The target is plasmid maintenance system killer from Chitinophagaceae bacterium, and the binder is an antibody Fv with a heavy and a light chain.

Target sequence: MITSITHKGLRKFYEEGDAALLDNRYLIKLEMIMSALDAITEEKDITALGKNIHKLKGNYEGYWSLNITGNLRMIFKFEKQNILNIDLVDYH

Starting binder: VH: QVQLVESGGGVVQPGGSLRLSCAASGFEFSDSYMHWVRQVPGKGLEWVAIISSSTNSKYYADSVQGRFTISRDNSKKTLFLRMNSLRAEDTAVYYCAKDKGIYLVLPYWGQGTLVTVSS VL: DIQMTQSPSTLSASVGDRVTITCRASQGIDDDLAWYQQKPGKAPKLLIYKADSLQSGVPSRFSGSGSGTEFTLTITSLQPEDFATYYCQQFYIGITFGQGTKVEIK

The predicted pose of the binder on its target:
């Protein structure tokens, strides 16, 4: 279950249906991924999402990364049955 | 075992309306993103619409925006496509499809239902 | 819209042949590409997703490769049941399909 969203644009979209702070071209992908994250109850559900998701190391212990595009990733923490701190990160 | 069965196709005049149904079984329907895809005779496949699992968000191809409405009834495990202001170019086999998950790809399809728009 | 162009439109081959089908995108789509097989009177069947990932239940003689704008589907040893039409599909922005490649028996 999703309990926190760090990214302001994602939070407004998820909570209010307001996509003004997101790129319209990726809305369906972002929504689909958020729906899948909300259904997660255990760690194996995360690895079952697909080949583009992996666990982060070091400073991001407990975090996972999912590719949206070649440069855009969604990251989040998994703790006890909850998905926390969902954010979008752009790697340039 | 995933099963999708479309119905409601037929012959209709230009400007007319039609509602397609897709009965789903063998998976948790309420957790799935569902699509309509059509195949026009003499042409390839064209994606038509998708409906979300949780927020009931709906997205359409430009060719049908404003004329078609995708909807679902999760209690009856049924997907719908309401088609209004039909045109000759809407003539196609219409497929119901289940999305794989976080990718927009379609591992499960119904058998299709034929819609013919003819005067 | 992102246009997907397949080549060739039709190809003739014999059982046992190596067959390669190409799909070109009108812009970069990363690896957001899928391949489908369709036989007459049947719905499409998913073969490959994310350019090179084999869908469950699909024989290992099917493989995909490519990224960006150019993608290939390869059948390493053509079987009688592989004579069909093949479609690529992008899912980078929206969903669009290629026009199809028909693989016919020689």
């Amino acid at each position: 279950m999703i309990t926190s969203i760090t990214h302001k644009g994602l939070r407004k979209f998820y909570e209010e249906g307001d996509a003004a702070l997101l790129d319209n071209r990726y809305l369906i992908k972002l929504e689909m991924i958020m729906s899948a994250l909300d259904a997660i109850t255990e760690e194996k559900d995360i690895t079952a999402l697909g080949k583009n998701i992996h666990k982060l190391k070091g400073n991001y212990e407990g975090y996972w990364s999912l590719n949206i595009t070649g440069n855009l990733r969604m990251i989040f923490k998994f703790e006890k049955q909850n998905i926390l701190n969902i954010d979008l990160v752009d790697y340039h | 075992q995933v099963q999708l069965v479309e119905s409601g196709g037929g012959v209709v005049q230009p400007g007319g309306s039609l509602r397609l149904s897709c009965a789903a079984s063998g998976f948790e329907f309420s957790d799935s993103y569902m699509h309509w895809v059509r195949q026009v005779p003499g042409k390839g496949l064209e994606w038509v619409a998708i409906i979300s699992s949780s927020t009931n968000s709906k997205y359409y191809a430009d060719s049908v925006q404003g004329r078609f409405t995708i909807s679902r009834d999760n209690s009856k495990k049924t997907l719908f496509l309401r088609m209004n202001s039909l045109r000759a170019e809407d003539t196609a086999v219409y497929y119901c499809a289940k999305d794989k998950g976080i990718y927009l790809v379609l591992p499960y399809w119904g058998q299709g239902t034929l819609v013919t728009v003819s005067s | 819209d992102i246009q997907m162009t397949q080549s060739p439109s039709t190809l003739s081959a014999s059982v046992g042949d190596r067959v390669t089908i190409t799909c070109r995108a009108s812009q970069g789509i990363d690896d957001d590409l899928a391949w489908y097989q369709q036989k007459p009177g049947k719905a499409p069947k998913l073969l490959i997703y994310k350019a090179d990932s084999l869908q469950s239940g699909v024989p290992s003689r099917f493989s995909g490769s490519g990224s960006g704008t150019e993608f290939t589907l390869t059948i390493t040893s053509l079987q009688p049941e592989d004579f069909a039409t093949y479609y690529c599909q992008q899912f980078y922005i929206g969903i669009t399909f290629g026009q199809g490649t028909k693989v016919e028996i020689k």

Every structure here is a model and every effect on binding is a computed call, drawn from how a structure prediction model rates the interface; nothing is measured. Residues are numbered sequentially along each chain.

Round 1 makes one change, light D30S, in CDR-L1. In the starting design, the D30 side chain hydrogen-bonds to the backbone of the target's G70. Of the two, the running best and the D30S variant, the better predicted binder of the target is neither, so the starting design stays. S30 settles on no target residue, and heavy S54 also loses its hydrogen bond to target S35. The bond from D30 to G70 probably contributes little.

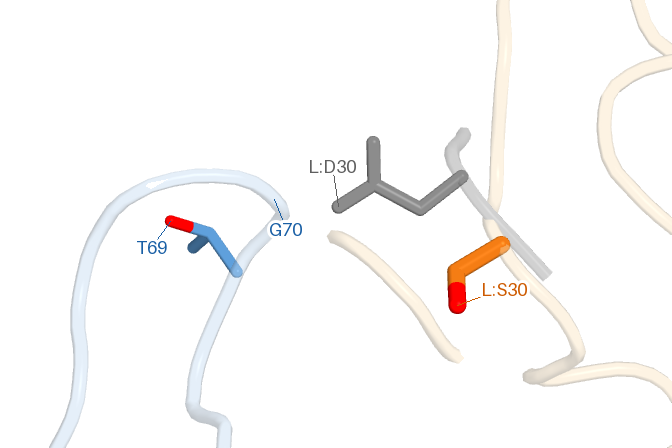
Light D30S beside target residues T69 and G70, with the old side chain in gray, the new one in orange and the target's residues in blue. The close-ups each come from a single predicted structure, whose polar contacts are dashed; the discussion ignores those that don't recur across predictions.

Round 2 joins three changes: heavy Y33H in CDR-H1, heavy Y103L in CDR-H3 and light I93V in CDR-L3. Y33 lies against target E31, M32 and S35, and hydrogen-bonds to S35 and to the backbone of E31. Y103 hydrogen-bonds to the backbone of K51, and I93 rests on R25. Against the running best, the Y33H/Y103L/I93V variant loses on predicted affinity and is set aside. H33 keeps only M32, L103 just grazes M32, and V93 touches R25 and Y26. Light K50 loses its backbone hydrogen bond to K51. The thinner set of contacts may explain the loss, but the three changes can't be separated.

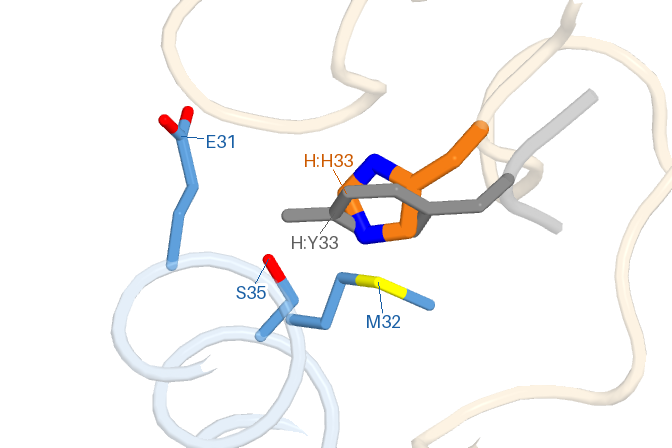
Heavy Y33H beside target residues E31, M32 and S35.

Round 3 returns to CDR-L1 with light D30H, again replacing the side chain that bonds to the backbone of G70. By prediction, D30H renders the binder no more or less sticky toward the target, and the running best is unchanged. H30 now sits against G70, while light D32 gains a hydrogen bond to T69 and light K50 one to N67. On the heavy side, Y33 loses its contact with S35, S54 its bond to S35, and Y59 its bond to E31. Gains and losses may simply offset.

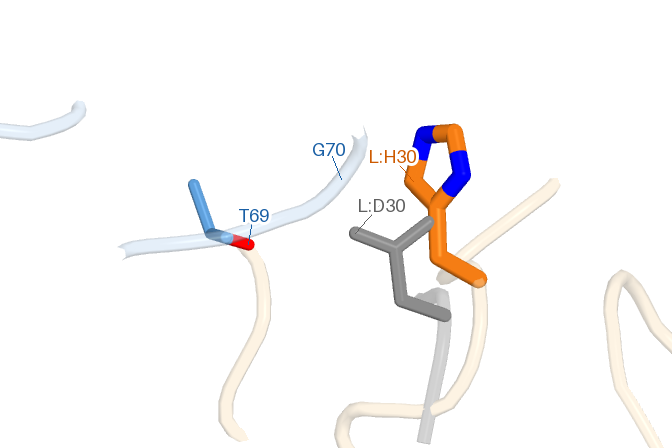
Light D30H beside target residues T69 and G70.

Round 4 tries heavy Y103E in CDR-H3, where the tyrosine's side chain hydrogen-bonds to the backbone of K51. Per the model, Y103E probably does not alter affinity for the target, and the running best stays. E103 only skims G50 and K51. Heavy I102 picks up M32 and light Y92 a hydrogen bond to the backbone of G70, but heavy Y33 loses both its hydrogen bonds and heavy S52 its bond to E31. The tyrosine's bond to K51 is probably not essential.

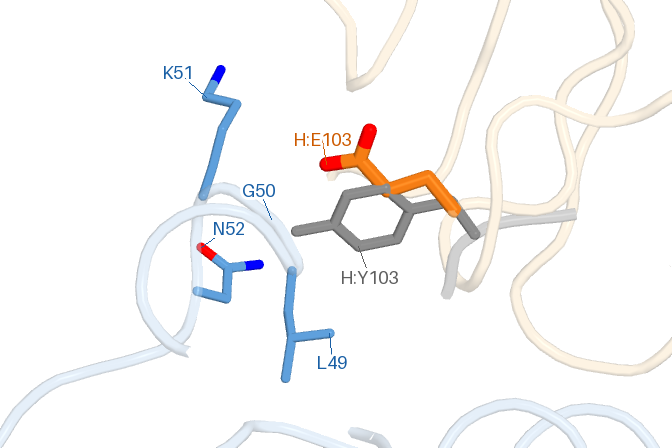
Heavy Y103E beside target residues L49, G50, K51 and N52.

Round 5 combines heavy Y33N, heavy T55K in CDR-H2 and light I93V. Y33 has its broad contact with E31, M32 and S35, T55 hydrogen-bonds to E31, and I93 rests on R25. Bearing the Y33N/T55K/I93V changes, the binder is predicted to bind the target more strongly, and all three are carried forward. N33 keeps only M32, K55 lies along Y14, and V93 touches R25 and Y26. Heavy D31 reaches A39, and heavy S54 reaches S35 and D38. In exchange, heavy Y59 loses L27, and light K50 and F91 lose backbone hydrogen bonds to K51 and K29. Lysine's long chain gives Y14 a new partner, a plausible source of the gain, though no single change can be credited.

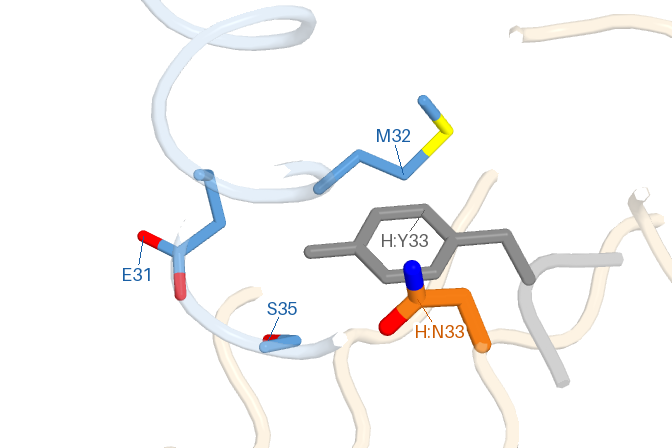
Heavy Y33N beside target residues E31, M32 and S35.

Round 6 makes one change to the new running best: heavy S52I in CDR-H2. S52 hydrogen-bonds to E31 and sits against it. Of the two, the running best and the S52I variant, the better predicted binder is the variant, and I52 is carried forward. I52 still lies against E31, without the hydrogen bond. Nearby, heavy S53 gains a hydrogen bond to S35, heavy S54 a backbone one to S35, and heavy K55 one to the backbone of Y14. Heavy D31 loses A39, N33 loses M32, and S54 loses D38. The larger, greasier side chain may cover more surface than serine did, which could repay the lost bond.

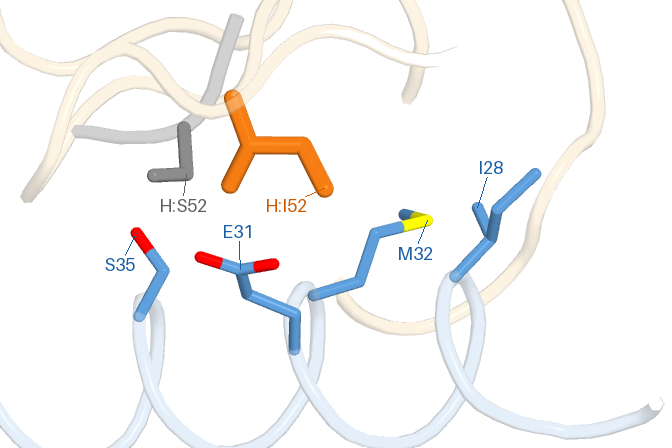
Heavy S52I beside target residues I28, E31, M32 and S35.

Round 7 changes light Y92H in CDR-L3. Y92 makes a backbone hydrogen bond to K29 and rests its side chain on T69. Against the running best, the Y92H variant ties on predicted affinity, so Y92 stays. H92 keeps both contacts. That fits the chemistry: the backbone bond needs no particular side chain, and histidine also offers a flat aromatic ring.

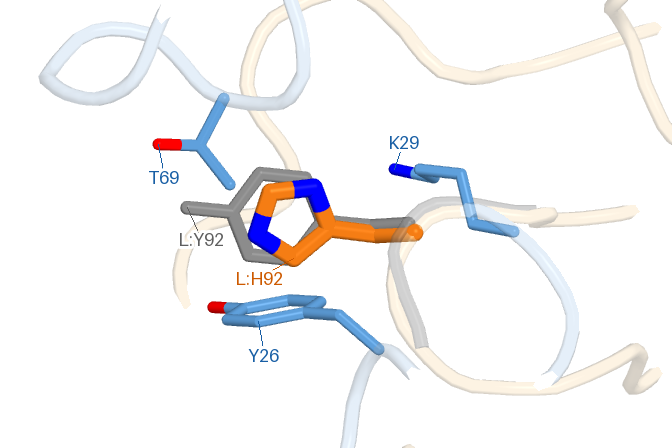
Light Y92H beside target residues Y26, K29 and T69.

Round 8 joins heavy D99N, heavy Y103R and light Y92L. D99 sits against M32, Y103 lies against G50 and bonds to the backbone of K51, and Y92 holds K29 and T69. By prediction, D99N/Y103R/Y92L leaves the binder no more or less sticky toward the target, and none of the three is kept. N99 and R103 just brush M32. L92 keeps T69 but drops its backbone bond to K29, which light F91 takes up. Heavy W47 and I52 reach I28, while heavy I102 loses a backbone-to-backbone bond with L49, and light K50 and D52 lose their contact and salt bridge with K51. The shifts may balance, and one change could be masking another.

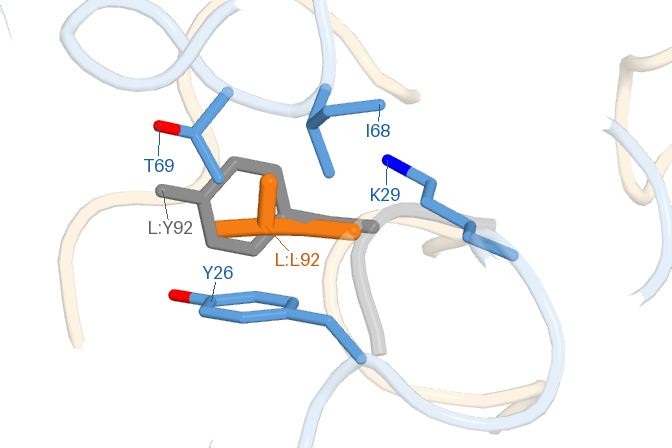
Light Y92L beside target residues Y26, K29, I68 and T69.

Round 9 tests heavy G101Q in CDR-H3, where the glycine only grazes M32 and L49. Per the model, G101Q probably does not alter affinity for the target, and the glycine stays. Q101 skims M32, A36, A48 and L49, while I102 loses its backbone bond with L49. The longer side chain reaches more residues, but probably too loosely to matter.

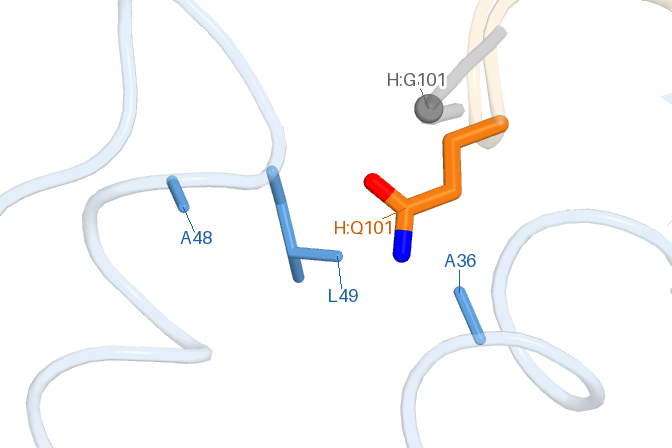
Heavy G101Q beside target residues A36, A48 and L49.

Round 10 takes heavy S57L and heavy Y59L, both in CDR-H2, with light D30E. S57 hydrogen-bonds to E31. Y59 does too, and also lies against L27 and I28. D30 bonds to the backbone of G70. Bearing the S57L/Y59L/D30E changes, the binder is predicted to bind the target far less strongly, and the running best stands. L57 only grazes F13 and E31, L59 keeps just I28, and E30 skims N52, N67, T69 and G70. Heavy I52 gains I28, but S54 loses its backbone bond to S35 and its packing there, and I102 loses its bond with L49. Leucine cannot hydrogen-bond through its side chain, so the charged E31 loses two polar partners at once. That is a likely cause, though the changes came together.

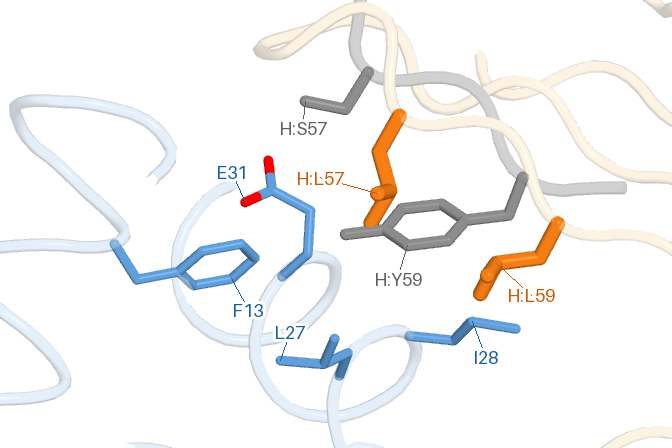
Heavy Y59L and S57L beside target residues F13, L27, I28 and E31.

Round 11 joins heavy K55Y, light D30L and light D52Y, the last in CDR-L2. K55 lies on Y14 and hydrogen-bonds to its backbone, D30 bonds to the backbone of G70, and D52 forms a salt bridge with K51. Of the two, the running best and the K55Y/D30L/D52Y variant, the better predicted binder is the running best. Y55 stays on Y14 and adds a hydrogen bond to D38, and L30 sits against T69 and G70. Y52 finds no lasting partner, and light K50 loses K51. Tyrosine carries no charge to pair with K51, which may hurt, yet round 8 lost the same salt bridge without a predicted penalty.

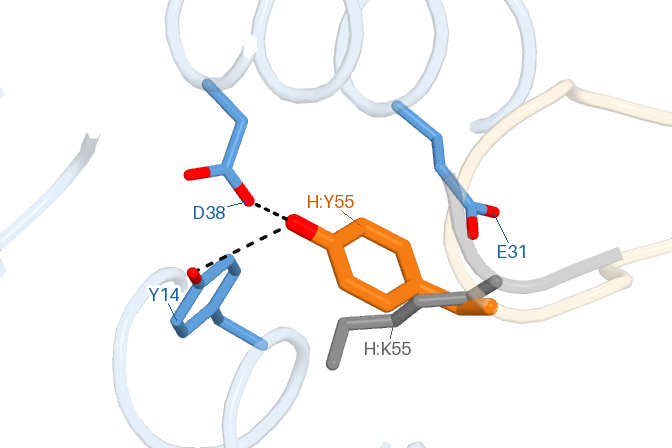
Heavy K55Y beside target residues Y14, E31 and D38.

Round 12 is heavy S53A in CDR-H2, removing a serine that hydrogen-bonds to S35. Against the running best, the S53A variant ties on predicted affinity, and S53 stays. A53 merely brushes S35, since alanine's side chain cannot hydrogen-bond. The neighboring S54 still bonds to S35, so the S53 bond is perhaps redundant.

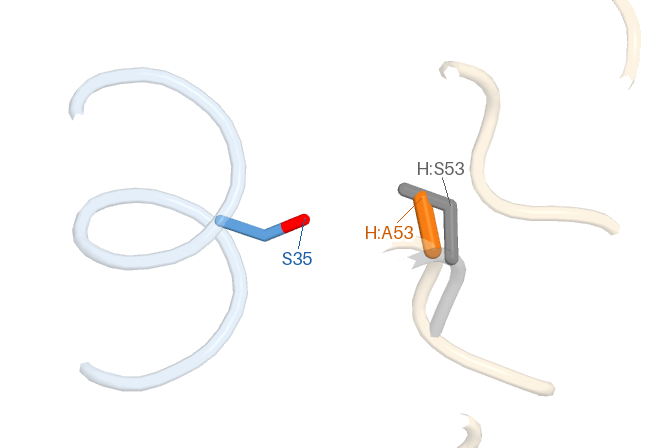
Heavy S53A beside target residue S35.

Round 13 puts three changes in CDR-H3: heavy G101D, Y103R and L104K. G101 grazes M32 and L49, Y103 holds G50 and the backbone of K51, and L104 lies against I28 and M32. By prediction, G101D/Y103R/L104K renders the binder much less sticky toward the target, and all three are dropped. D101 only skims A48, R103 bonds to the backbone of A48 and rests on L49 and G50, and K104 holds nothing steadily. I102 and light F91 reach M32, and F91 also K29, but S54 loses both hydrogen bonds to S35 and I102 its bond with L49. Charged lysine suits greasy I28 and M32 poorly, so L104K is a likely contributor, though not an isolated one.

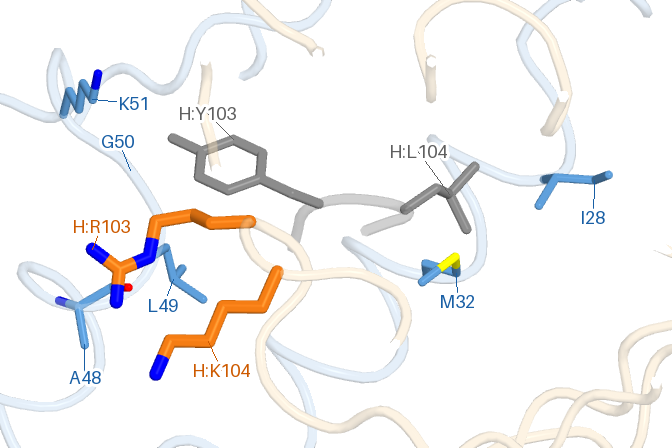
Heavy Y103R and L104K beside target residues I28, M32, A48, L49, G50 and K51.

Round 14 joins heavy D31S in CDR-H1, heavy K55T and light Y92D. D31 has no steady target contact, K55 holds Y14, and Y92 holds K29 and T69. Per the model, D31S/K55T/Y92D probably lowers affinity for the target, and the running best stays. S31 is as idle as D31. T55 bonds to E31 but gives up Y14. D92 keeps the backbone bond to K29 and adds a salt bridge with K29 and a hydrogen bond to T69. S54 loses its backbone bond to S35, and I102 its bond with L49. Losing lysine's hold on Y14 may outweigh the new polar contacts, but the changes are not separated.

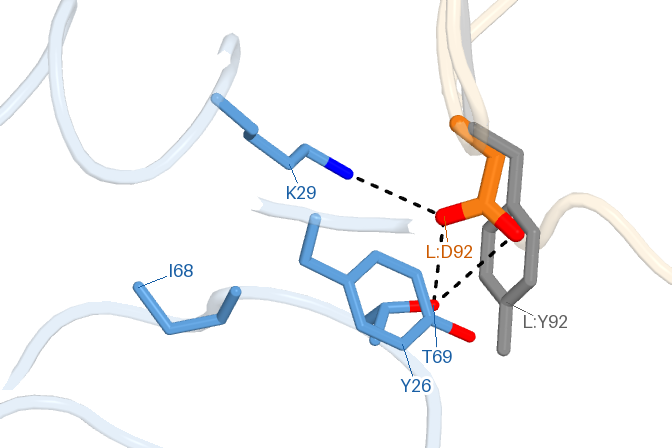
Light Y92D beside target residues Y26, K29, I68 and T69.

Round 15 changes light I95A in CDR-L3, at a position with no steady target contact. Bearing the I95A change, the binder is predicted to bind the target more strongly, and A95 is carried forward. A95 touches nothing on the target either, while I102 loses its bond with L49 and heavy L104 loses I28. The contacts do not explain this gain.

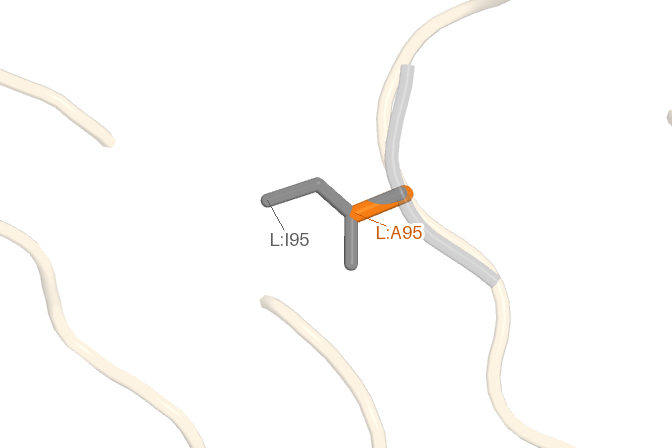
Light I95A, with no target residue close enough to be drawn.

Round 16 tries heavy S54D in CDR-H2. S54 lies against S35 and bonds to it through both backbone and side chain. Of the two, the running best and the S54D variant, the better predicted binder is neither, so S54 stays. D54 keeps the backbone bond and the contact with S35 and adds a hydrogen bond to Y14, but it sits near D38, which carries the same negative charge. Light Y92 also loses a hydrogen bond to Y26. Repulsion from D38 may cancel the new bond.

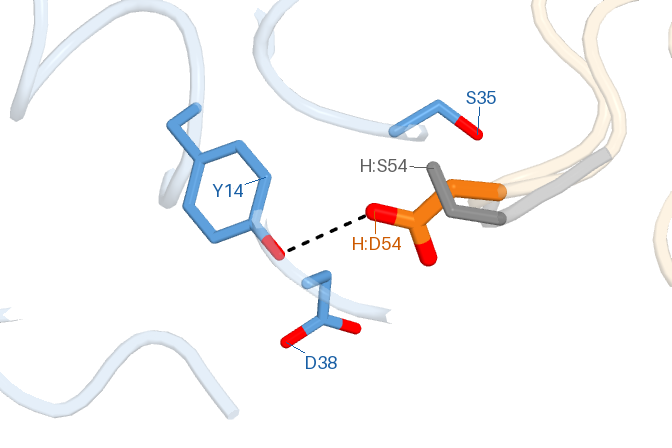
Heavy S54D beside target residues Y14, S35 and D38.

The overall best is therefore the round 15 design, carrying heavy Y33N/S52I/T55K and light I93V/I95A. It is predicted to bind far better than the start.

Final binder: VH: QVQLVESGGGVVQPGGSLRLSCAASGFEFSDSNMHWVRQVPGKGLEWVAIIISSKNSKYYADSVQGRFTISRDNSKKTLFLRMNSLRAEDTAVYYCAKDKGIYLVLPYWGQGTLVTVSS VL: DIQMTQSPSTLSASVGDRVTITCRASQGIDDDLAWYQQKPGKAPKLLIYKADSLQSGVPSRFSGSGSGTEFTLTITSLQPEDFATYYCQQFYVGATFGQGTKVEIK

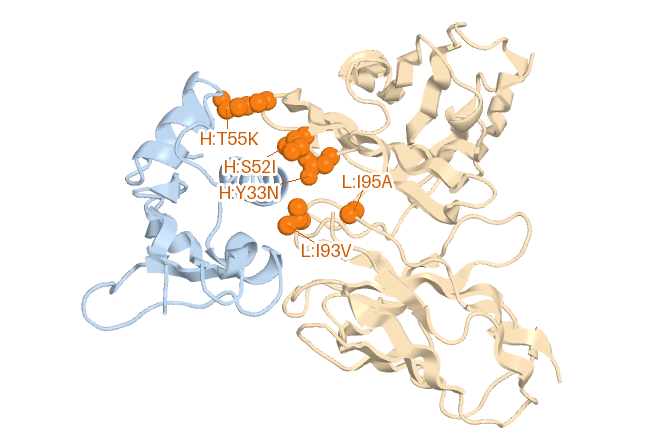
The whole final complex, with the target in pale blue, the binder in pale orange and the side chains that differ from the start as orange spheres.

For this target, the predictions favor a heavy chain that meets the E31 region with both polar and greasy groups. S57 and Y59 hydrogen-bond to E31, and Y59 also covers L27 and I28; replacing both with leucine, alongside D30E, goes with a large predicted loss. Isoleucine at 52 is favored over serine by a change tested alone. At 55, lysine along Y14 looks best, though every test there came with other changes. L104 and I102 should stay greasy, facing M32 and the I33/L49 patch, and a charge at 104 is best avoided, with the same caveat.

On the light chain, acidic D32 and D52 suit the basic K29 and K51, although D52's role is unsettled and D32 is untested. Position 92 tolerates histidine, and small A95 helps for reasons the contacts don't show. Light D30 and heavy G101, S53, S54 and Y103 each accept at least one single change at no predicted cost, so they matter less than their contacts suggest. Near D38, added negative charge brings no predicted benefit.